Designing a minibinder against a Vibrionales DUF1311 protein

A phenylalanine on one of the target's helices, with an isoleucine beside it, marks the site studied here. The target is a DUF1311 domain-containing protein from Vibrionales, possibly just one domain of it. All structures and binding effects below are computed predictions, not measurements.

Target sequence: MFYKRLLVLALPLTFVFPIHAETFGERMERIEQENALAKTMSEEQVELIQKVVQSNHCAKVALTHHQRILGQYKVETSSSELFIKWRQLGKQLDDQYETDYPGYPKHVFQEYPAASSKVDGYLFALIDNGLNEQSWIAKEFKHCKKNKLISQT

Starting binder, 69 residues: STLKEKLKEIASGLKDAIPGDVKFYLKLILGAVEKDKDNPEIVKMVKKAAEKALQTGDIDEIIKVVESL

A model of the two together, with the target as the first chain:
């Protein structure tokens, strides 16, 4: 594999761990099982995870672009349309993942609330460091708008 | 696309919306009906339900109304 440009937020294989009533030994067994299972993931499965993660990321970027760059809850902007499309695609692909790969763990950013928080956290970090968060949003939005996963007629 | 198709698309997203996004979806519904001139009865029903959802935070009625279209 073969991406000529490495524009990747490299997908860390981060699994959601249970946080209640689990012993240390039970936790170590679960981690071993999850690691063994992750080694069995096909290239197609990893690609689907990446598509879900990308869809959730771009949905939040589009929402953020609408709210912070355009400054209003104006309807029928390209940003609001892309938000709806990316959310819909992310849900479809995540449902496909659950159907096609039952029993496999989900990446933390396959869940939209986590993906939404990740973008918000990055924006706050830019602001706290005196960096231009609006420039970053605009750049990410352009990348999301051009993304082949979403129809662009 | 038709107003019905647009509203159903938005409402499908609203069903799965995180709490922080709910108001945004409701404003999208309101914007869609405010621009429509061809469907006055749909506009009336949907606008009433969406405004109520904005006031109360309860989205069950607006989802039911849109799904019944």
């Amino acid at each position: 594999m073969f991406y000529k440009r490495l524009l990747v937020l490299a997908l860390p294989l981060t699994f959601v761990f249970p946080i209640h009533a689990e012993t240390f030994g039970e936790r170590m067994e679960r981690i071993e099982q999850e690691n063994a299972l992750a080694k069995t993931m096909s290239e197609e499965q990893v690609e689907l995870i990446q598509k879900v993660v990308q869809s959730n990321h771009c949905a939040k970027v589009a929402l953020t672009h609408h709210q912070r760059i355009l400054g209003q809850y104006k309807v029928e902007t390209s940003s609001s349309e892309l938000f709806i499309k990316w959310r819909q695609l992310g849900k479809q692909l995540d449902d496909q993942y659950e159907t096609d790969y039952p029993g496999y763990p989900k990446h933390v950013f396959q869940e939209y609330p986590a993906a939404s928080s990740k973008v918000d956290g990055y924006l706050f970090a830019l602001i706290d460091n005196g960096l231009n968060e609006q420039s970053w949003i605009a750049k990410e939005f352009k990348h999301c708008k051009k993304n082949k996963l979403i129809s662009q007629t | 696309s038709t107003l019905k198709e647009k509203l159903k698309e938005i409402a499908s997203g609203l069903k799965d919306a995180i709490p922080g996004d709910v108001k945004f979806y409701l404003k999208l519904i309101l914007g869609a009906v405010e621009k429509d001139k061809d469907n006055p009865e749909i506009v009336k029903m949907v606008k009433k339900a969406a405004e109520k959802a904005l006031q109360t935070g309860d989205i069950d009625e607006i989802i039911k109304v849109v799904e019944s279209l």

The binder's second helix lies against the target's Phe83 and Ile84, flanked by contacts from its first helix and the loop between them. Each mutant is compared with the baseline, the best design so far. All swaps are in the binder.

Is the Leu28 to Ile mutant predicted to bind more strongly or weakly than the starting design? Far more strongly, and it becomes the baseline. Both side chains, on the second helix, rest against the target's Ser80 and Ile84. Elsewhere, the binder's Ile10 gains the target's Ile84 and its Asp21 gains Leu63, while its Asp16 loses Arg87 and Lys91. Isoleucine branches closer to the backbone, which may seat the helix better.

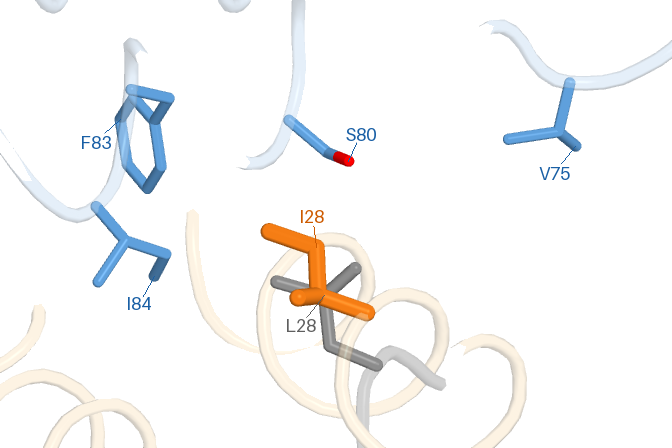
Leu28 to Ile near the target's Ser80, Phe83 and Ile84, with the old side chain gray, the new one orange and target residues blue. Here and below, any dashes link polar atoms that lie close in one sampled model; the description keeps to bonds found in a majority of the models.

Does Phe24 to Tyr help or harm predicted binding? It harms it. Phe24, on the second helix, nestles among the target's Leu63, His66, Ser80 and Phe83. Tyrosine adds a hydrogen bond to His66 and touches Gln67 but gives up Ser80, and the binder's Asp21 loses Leu63. The hydroxyl may cost more in fit than its bond repays.

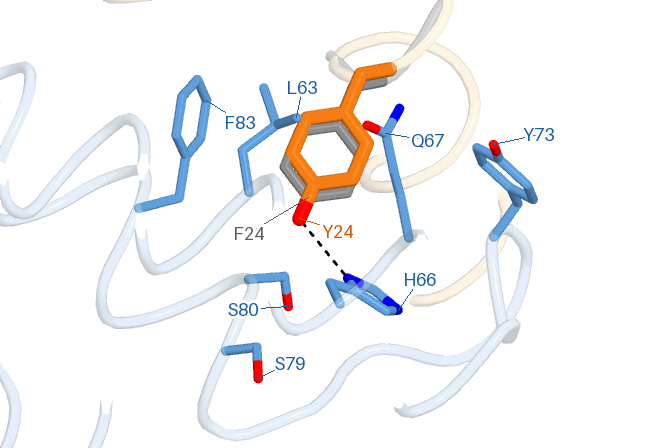
Phe24 to Tyr among the target's Leu63, His66, Gln67, Ser80 and Phe83.

With Glu9 to Asn, Ile18 to Leu and Ile28 to Phe, is the expected grip tighter or looser? Far looser, with no reliable placement on the target. In the baseline, Glu9 on the first helix meets the target's Ile84 and Gln88, Ile18 in the loop meets Tyr112 and Pro113, and Ile28 meets Ser80 and Ile84. A ring at position 28 could crowd the interface, but no single swap can be blamed.

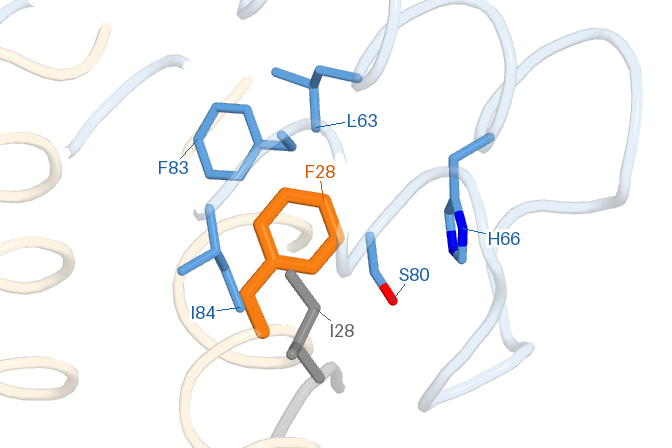
Ile28 to Phe near the target's Ser80, Phe83 and Ile84.

Would Tyr25 to Leu be a step backward? Yes, predicted binding worsens greatly. Tyr25, on the second helix, lies against the target's Phe83 and Ile84, and the mutant has no dependable bound arrangement. Leucine is hydrophobic too, but may lack the reach and shape for this patch.

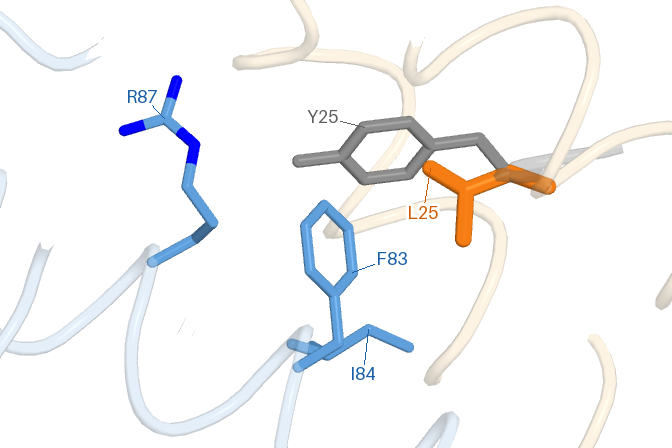
Tyr25 to Leu beside the target's Phe83, Ile84 and Arg87.

Do Ser1 to Glu, Glu9 to Thr and Lys27 to Glu together improve modelled binding? Yes, and all three join the baseline. Position 1, at the chain's tip, makes no lasting contact either way. Thr9 only grazes the target's Ile84 and Gln88, where glutamate sat against them. On the second helix, Lys27 has no steady partner in the outgoing baseline, whereas Glu27 reaches the target's Tyr73 and Lys74. A negative charge plausibly suits that lysine, though the swaps share the credit.

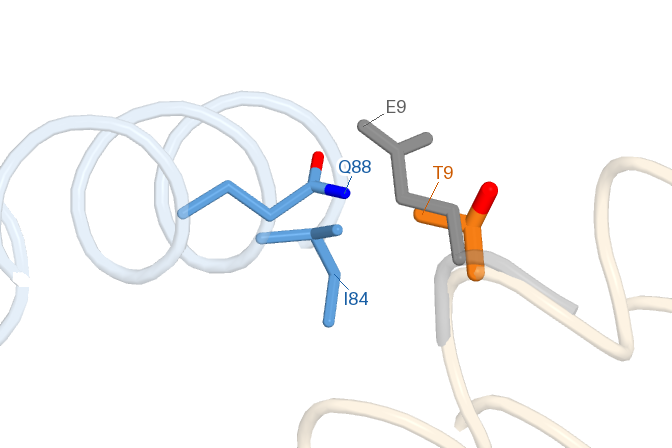
Glu9 to Thr beside the target's Ile84 and Gln88.

Is the Tyr25 to Met mutant a stronger or weaker binder in the predictions? Much weaker. The contacts with the target's Phe83 and Ile84 give way to an uncertain placement. A flexible hydrophobic chain seems no better a substitute for tyrosine than a branched one.

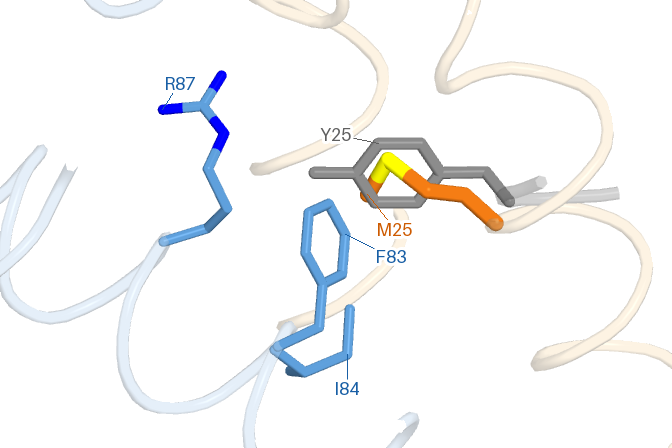
Tyr25 to Met near the target's Phe83, Ile84 and Arg87.

Is Gln55 to Glu expected to help or harm binding? To harm it. Neither residue, on the third helix, holds a steady contact with the target. The binder shifts, however, and its Lys35 gains a hydrogen bond to the target's Thr77. These contacts do not explain the decline.

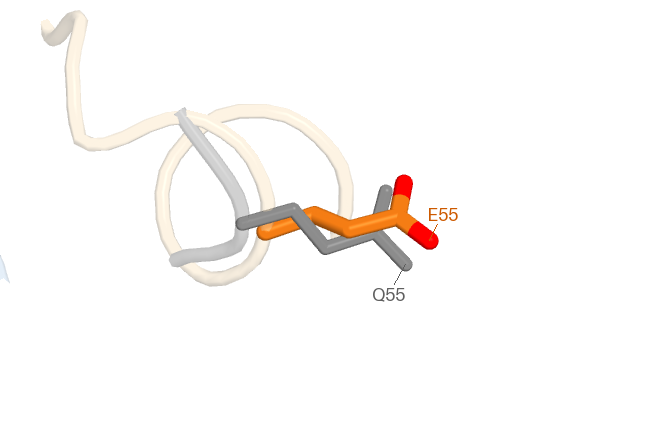
Gln55 to Glu, with no target residue close enough to draw.

Does the Ile18 to Thr mutant bind more tightly or loosely, as modelled? Much more loosely. Isoleucine in this loop touches the target's Tyr112 and Pro113, while threonine keeps only Pro113. Those two rings probably need more hydrocarbon than the smaller, polar threonine offers.

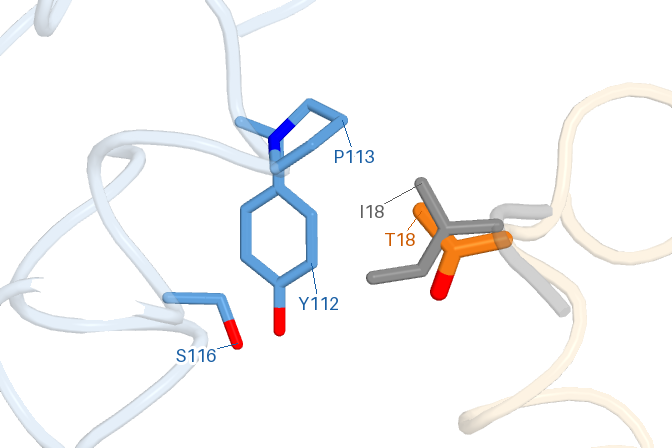
Ile18 to Thr near the target's Tyr112, Pro113 and Ser116.

Would combining Ile18 to Trp, Tyr25 to Met and Ile28 to Tyr be a step backward? Yes, a large one for predicted binding, and the complex becomes uncertain. The swaps alter the residues facing the target's Tyr112 and Pro113, Phe83 and Ile84, and Ser80. Met25 is very costly alone, so little can be learned about the two new aromatics.

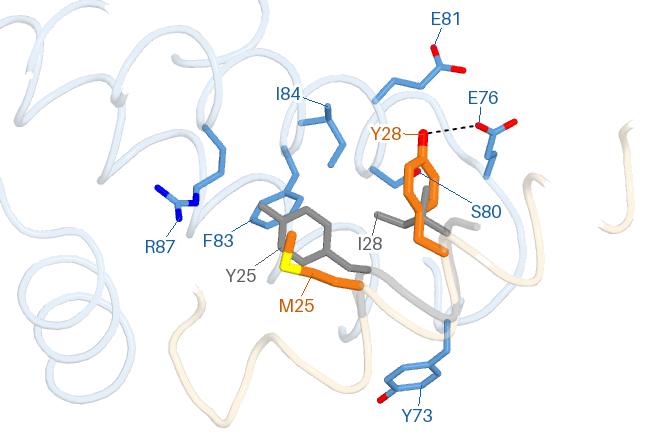
Ile28 to Tyr and Tyr25 to Met near the target's Ser80, Phe83, Ile84 and Arg87.

Does Asp16 to Trp improve computed binding? No, it declines sharply. In the current baseline, Asp16 on the first helix forms a salt bridge with the target's Lys91. Tryptophan still touches that lysine but cannot pair with its charge, which likely explains the loss.

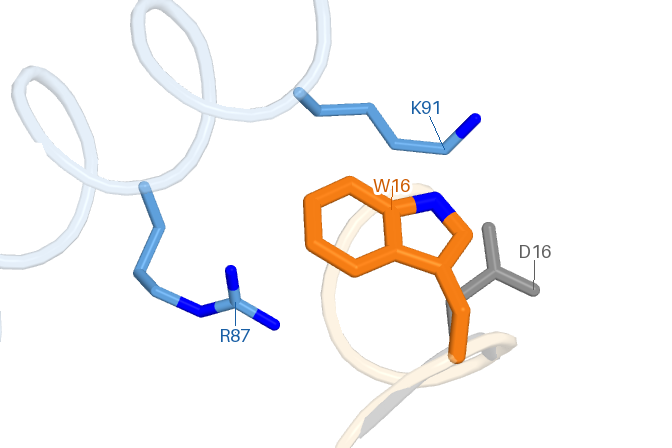
Asp16 to Trp beside the target's Arg87 and Lys91.

Is the Lys23 to Glu mutant predicted to be stronger or weaker? Neither, it is about on par, and the baseline keeps lysine. This second-helix position has no lasting target contact with either residue, which may be why reversing its charge matters so little.

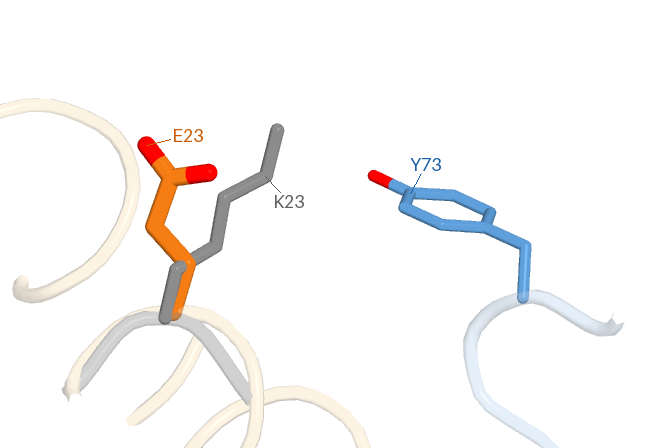
Lys23 to Glu near the target's Tyr73.

Do Asp21 to Trp, Tyr25 to Lys and Glu27 to Asp help or harm expected binding? They harm it greatly, leaving no trustworthy complex. Asp21, on the second helix, normally touches and hydrogen-bonds to the target's Tyr112, and tryptophan lacks its carboxylate. Lys25 brings charge to the position facing the target's Phe83 and Ile84, and Asp27 has less reach toward Tyr73 and Lys74. Their effects cannot be separated.

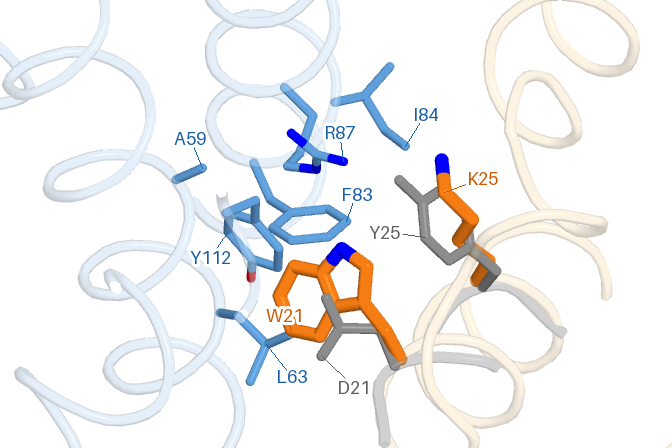
Asp21 to Trp and Tyr25 to Lys, laid onto the earlier design's pose, near the target's Phe83, Ile84 and Tyr112.

Does Asp21 to Ser make the predicted hold tighter or looser? Far looser, and the binder's position becomes unclear. Serine can form hydrogen bonds, but it is shorter and uncharged, so it probably cannot reproduce aspartate's link to the target's Tyr112.

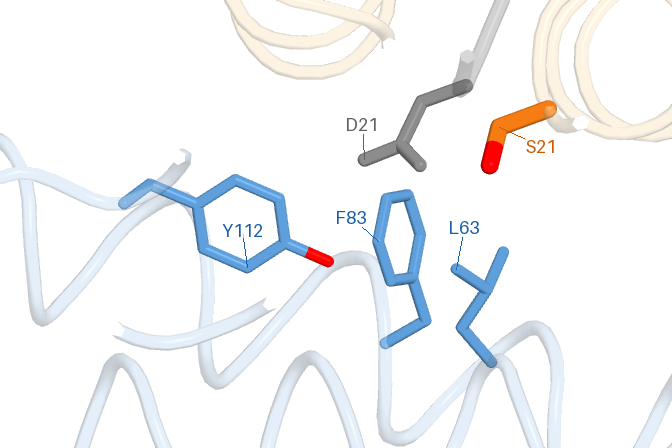
Asp21 to Ser near the target's Leu63, Phe83 and Tyr112.

Would Ile18 to Thr, Asp21 to Lys and Phe24 to Ser together be a step backward? Yes, modelled binding falls steeply and no convincing arrangement emerges. Thr18 is already damaging alone. Lys21 also reverses the charge facing the target's Tyr112, and Ser24 removes the ring that sits among its Leu63, His66, Gln67, Ser80 and Phe83. Each could contribute.

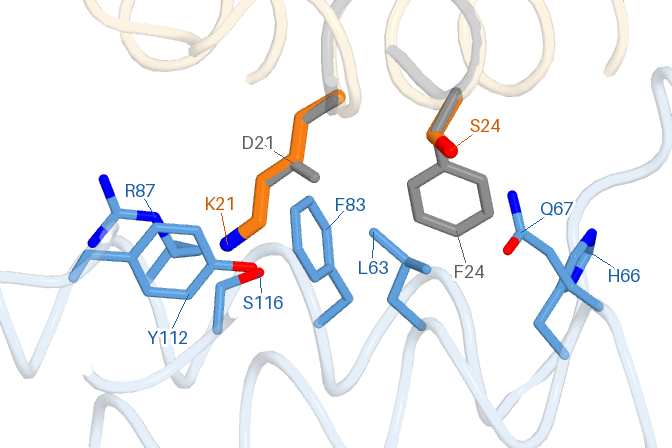
Phe24 to Ser and Asp21 to Lys, laid onto the earlier design's pose, near the target's Leu63, His66, Phe83 and Tyr112.

Does Thr9 to Gly improve predicted binding? No, it drops a long way. Threonine brushes the target's Ile84 and Gln88, and glycine brushes only Gln88. So small a contact change hardly explains the result, though glycine's flexibility may unsettle the first helix.

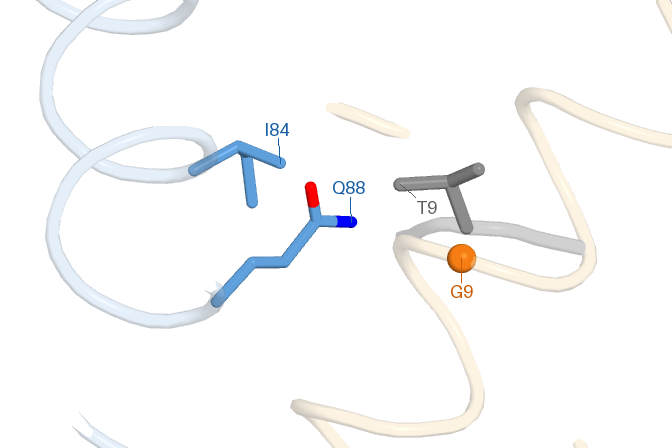
Thr9 to Gly beside the target's Ile84 and Gln88.

Is the Glu27 to Met mutant expected to be a stronger or weaker binder? Weaker. Methionine keeps the contact with the target's Tyr73 but loses Lys74. Since the side chains are similar in length, glutamate's charge likely matters next to that lysine, although no salt bridge appears.

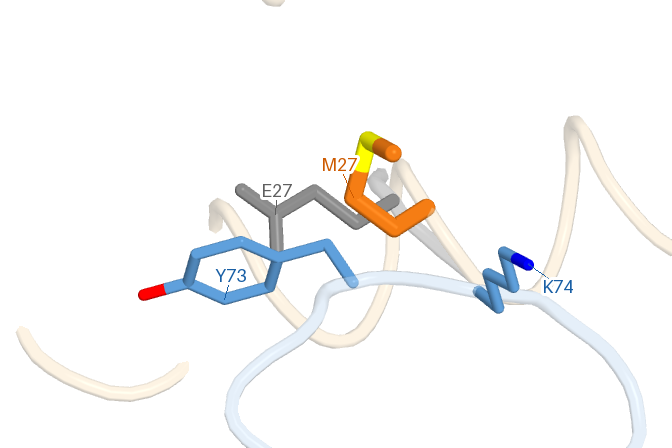
Glu27 to Met near the target's Tyr73 and Lys74.

Does Tyr25 to Phe help or harm computed binding? It harms it badly, and the placement is again unreliable. The ring that meets the target's Phe83 and Ile84 survives, and only the hydroxyl goes. That group therefore seems important, but it shows no hydrogen bond to the target, so the contacts leave its role unexplained.

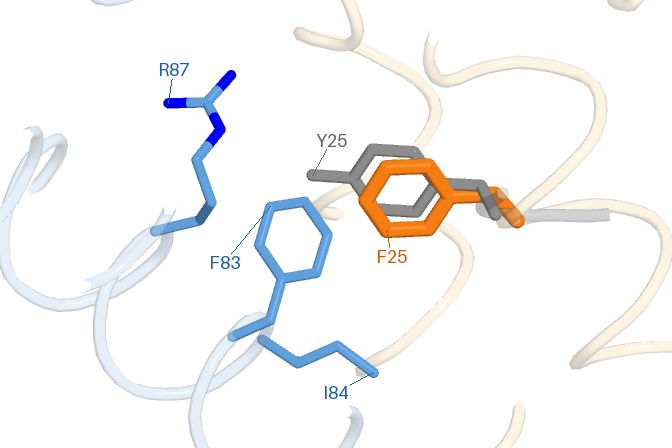
Tyr25 to Phe beside the target's Phe83, Ile84 and Arg87.

Is the Tyr25 to Gly mutant predicted to bind more tightly or loosely? Far more loosely, without a credible bound position. Glycine offers the target's Phe83 and Ile84 no side chain and may loosen the helix. Given the other swaps here, the absence of tyrosine could be reason enough.

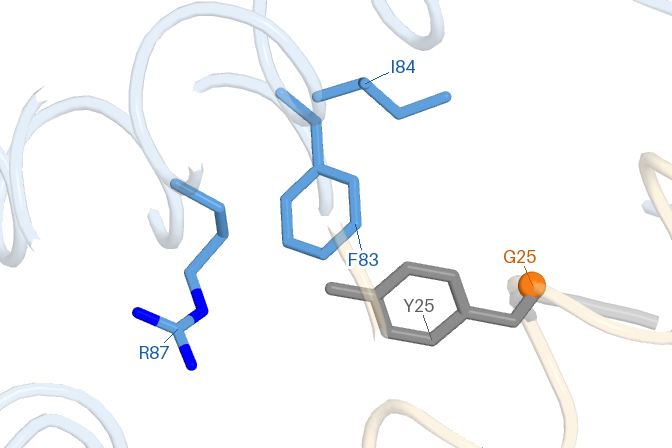
Tyr25 to Gly near the target's Phe83, Ile84 and Arg87.

Would Ile10 to Lys, Glu27 to Val and Leu30 to Trp be a step backward? Yes, expected binding is far worse and the complex is in doubt. Lys10 puts charge where the first helix meets the target's Ile84. On the second helix, Val27 removes the acid facing the target's Tyr73 and Lys74, and Trp30 adds bulk where leucine touches Lys74. The loss belongs to the combination.

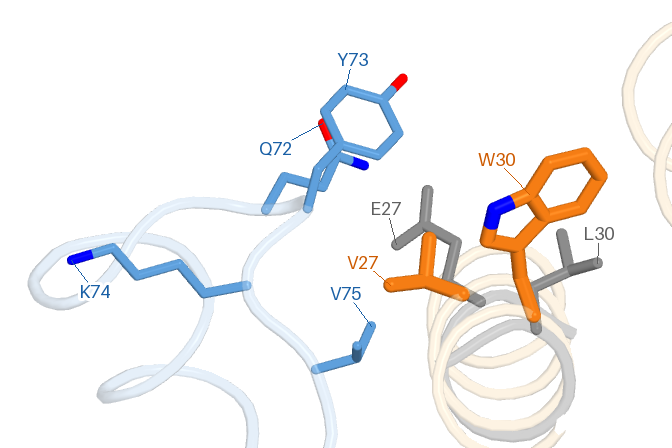
Glu27 to Val and Leu30 to Trp near the target's Gln72, Tyr73, Lys74 and Val75.

The best design overall carries Ser1 to Glu, Glu9 to Thr, Lys27 to Glu and Leu28 to Ile. It is predicted to bind far better than the starting design, with a confidently modelled interface.

Final sequence: ETLKEKLKTIASGLKDAIPGDVKFYLEIILGAVEKDKDNPEIVKMVKKAAEKALQTGDIDEIIKVVESL

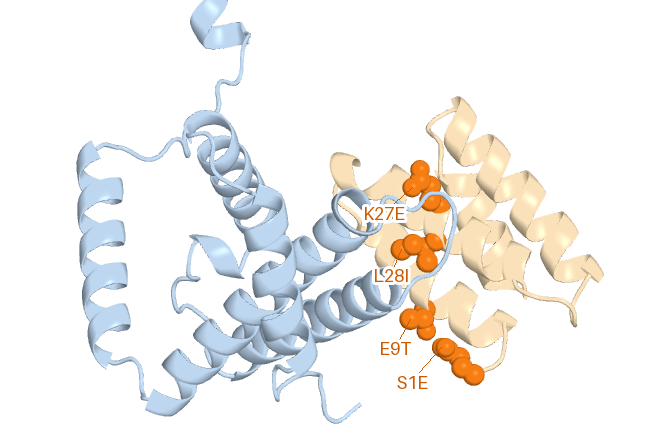
The whole final complex, with the target pale blue, the binder pale orange and the side chains that differ from the start as orange spheres.

For this target, the predictions favor a closely fitted hydrophobic center. That means binder Phe24 among the target's Leu63, His66, Gln67, Ser80 and Phe83, Tyr25 against Phe83 and Ile84, and Ile28 against Ser80 and Ile84. Nearby, they favor the binder's hydrophobic Ile18 on the target's Tyr112 and Pro113.

Around that center, they favor acidic binder residues: Asp21 hydrogen-bonded to the target's Tyr112, Asp16 paired with Lys91, and Glu27 beside Tyr73 and Lys74. The binder's Lys6 and Lys35 also form salt bridges with the target's Glu76, though neither is varied here.

The predictions argue against replacing Tyr25, even with phenylalanine, adding a hydroxyl to Phe24, making position 18 small and polar, or removing those acids. They also disfavor glycine at position 9 and glutamate at 55, while position 23 accepts either lysine or glutamate.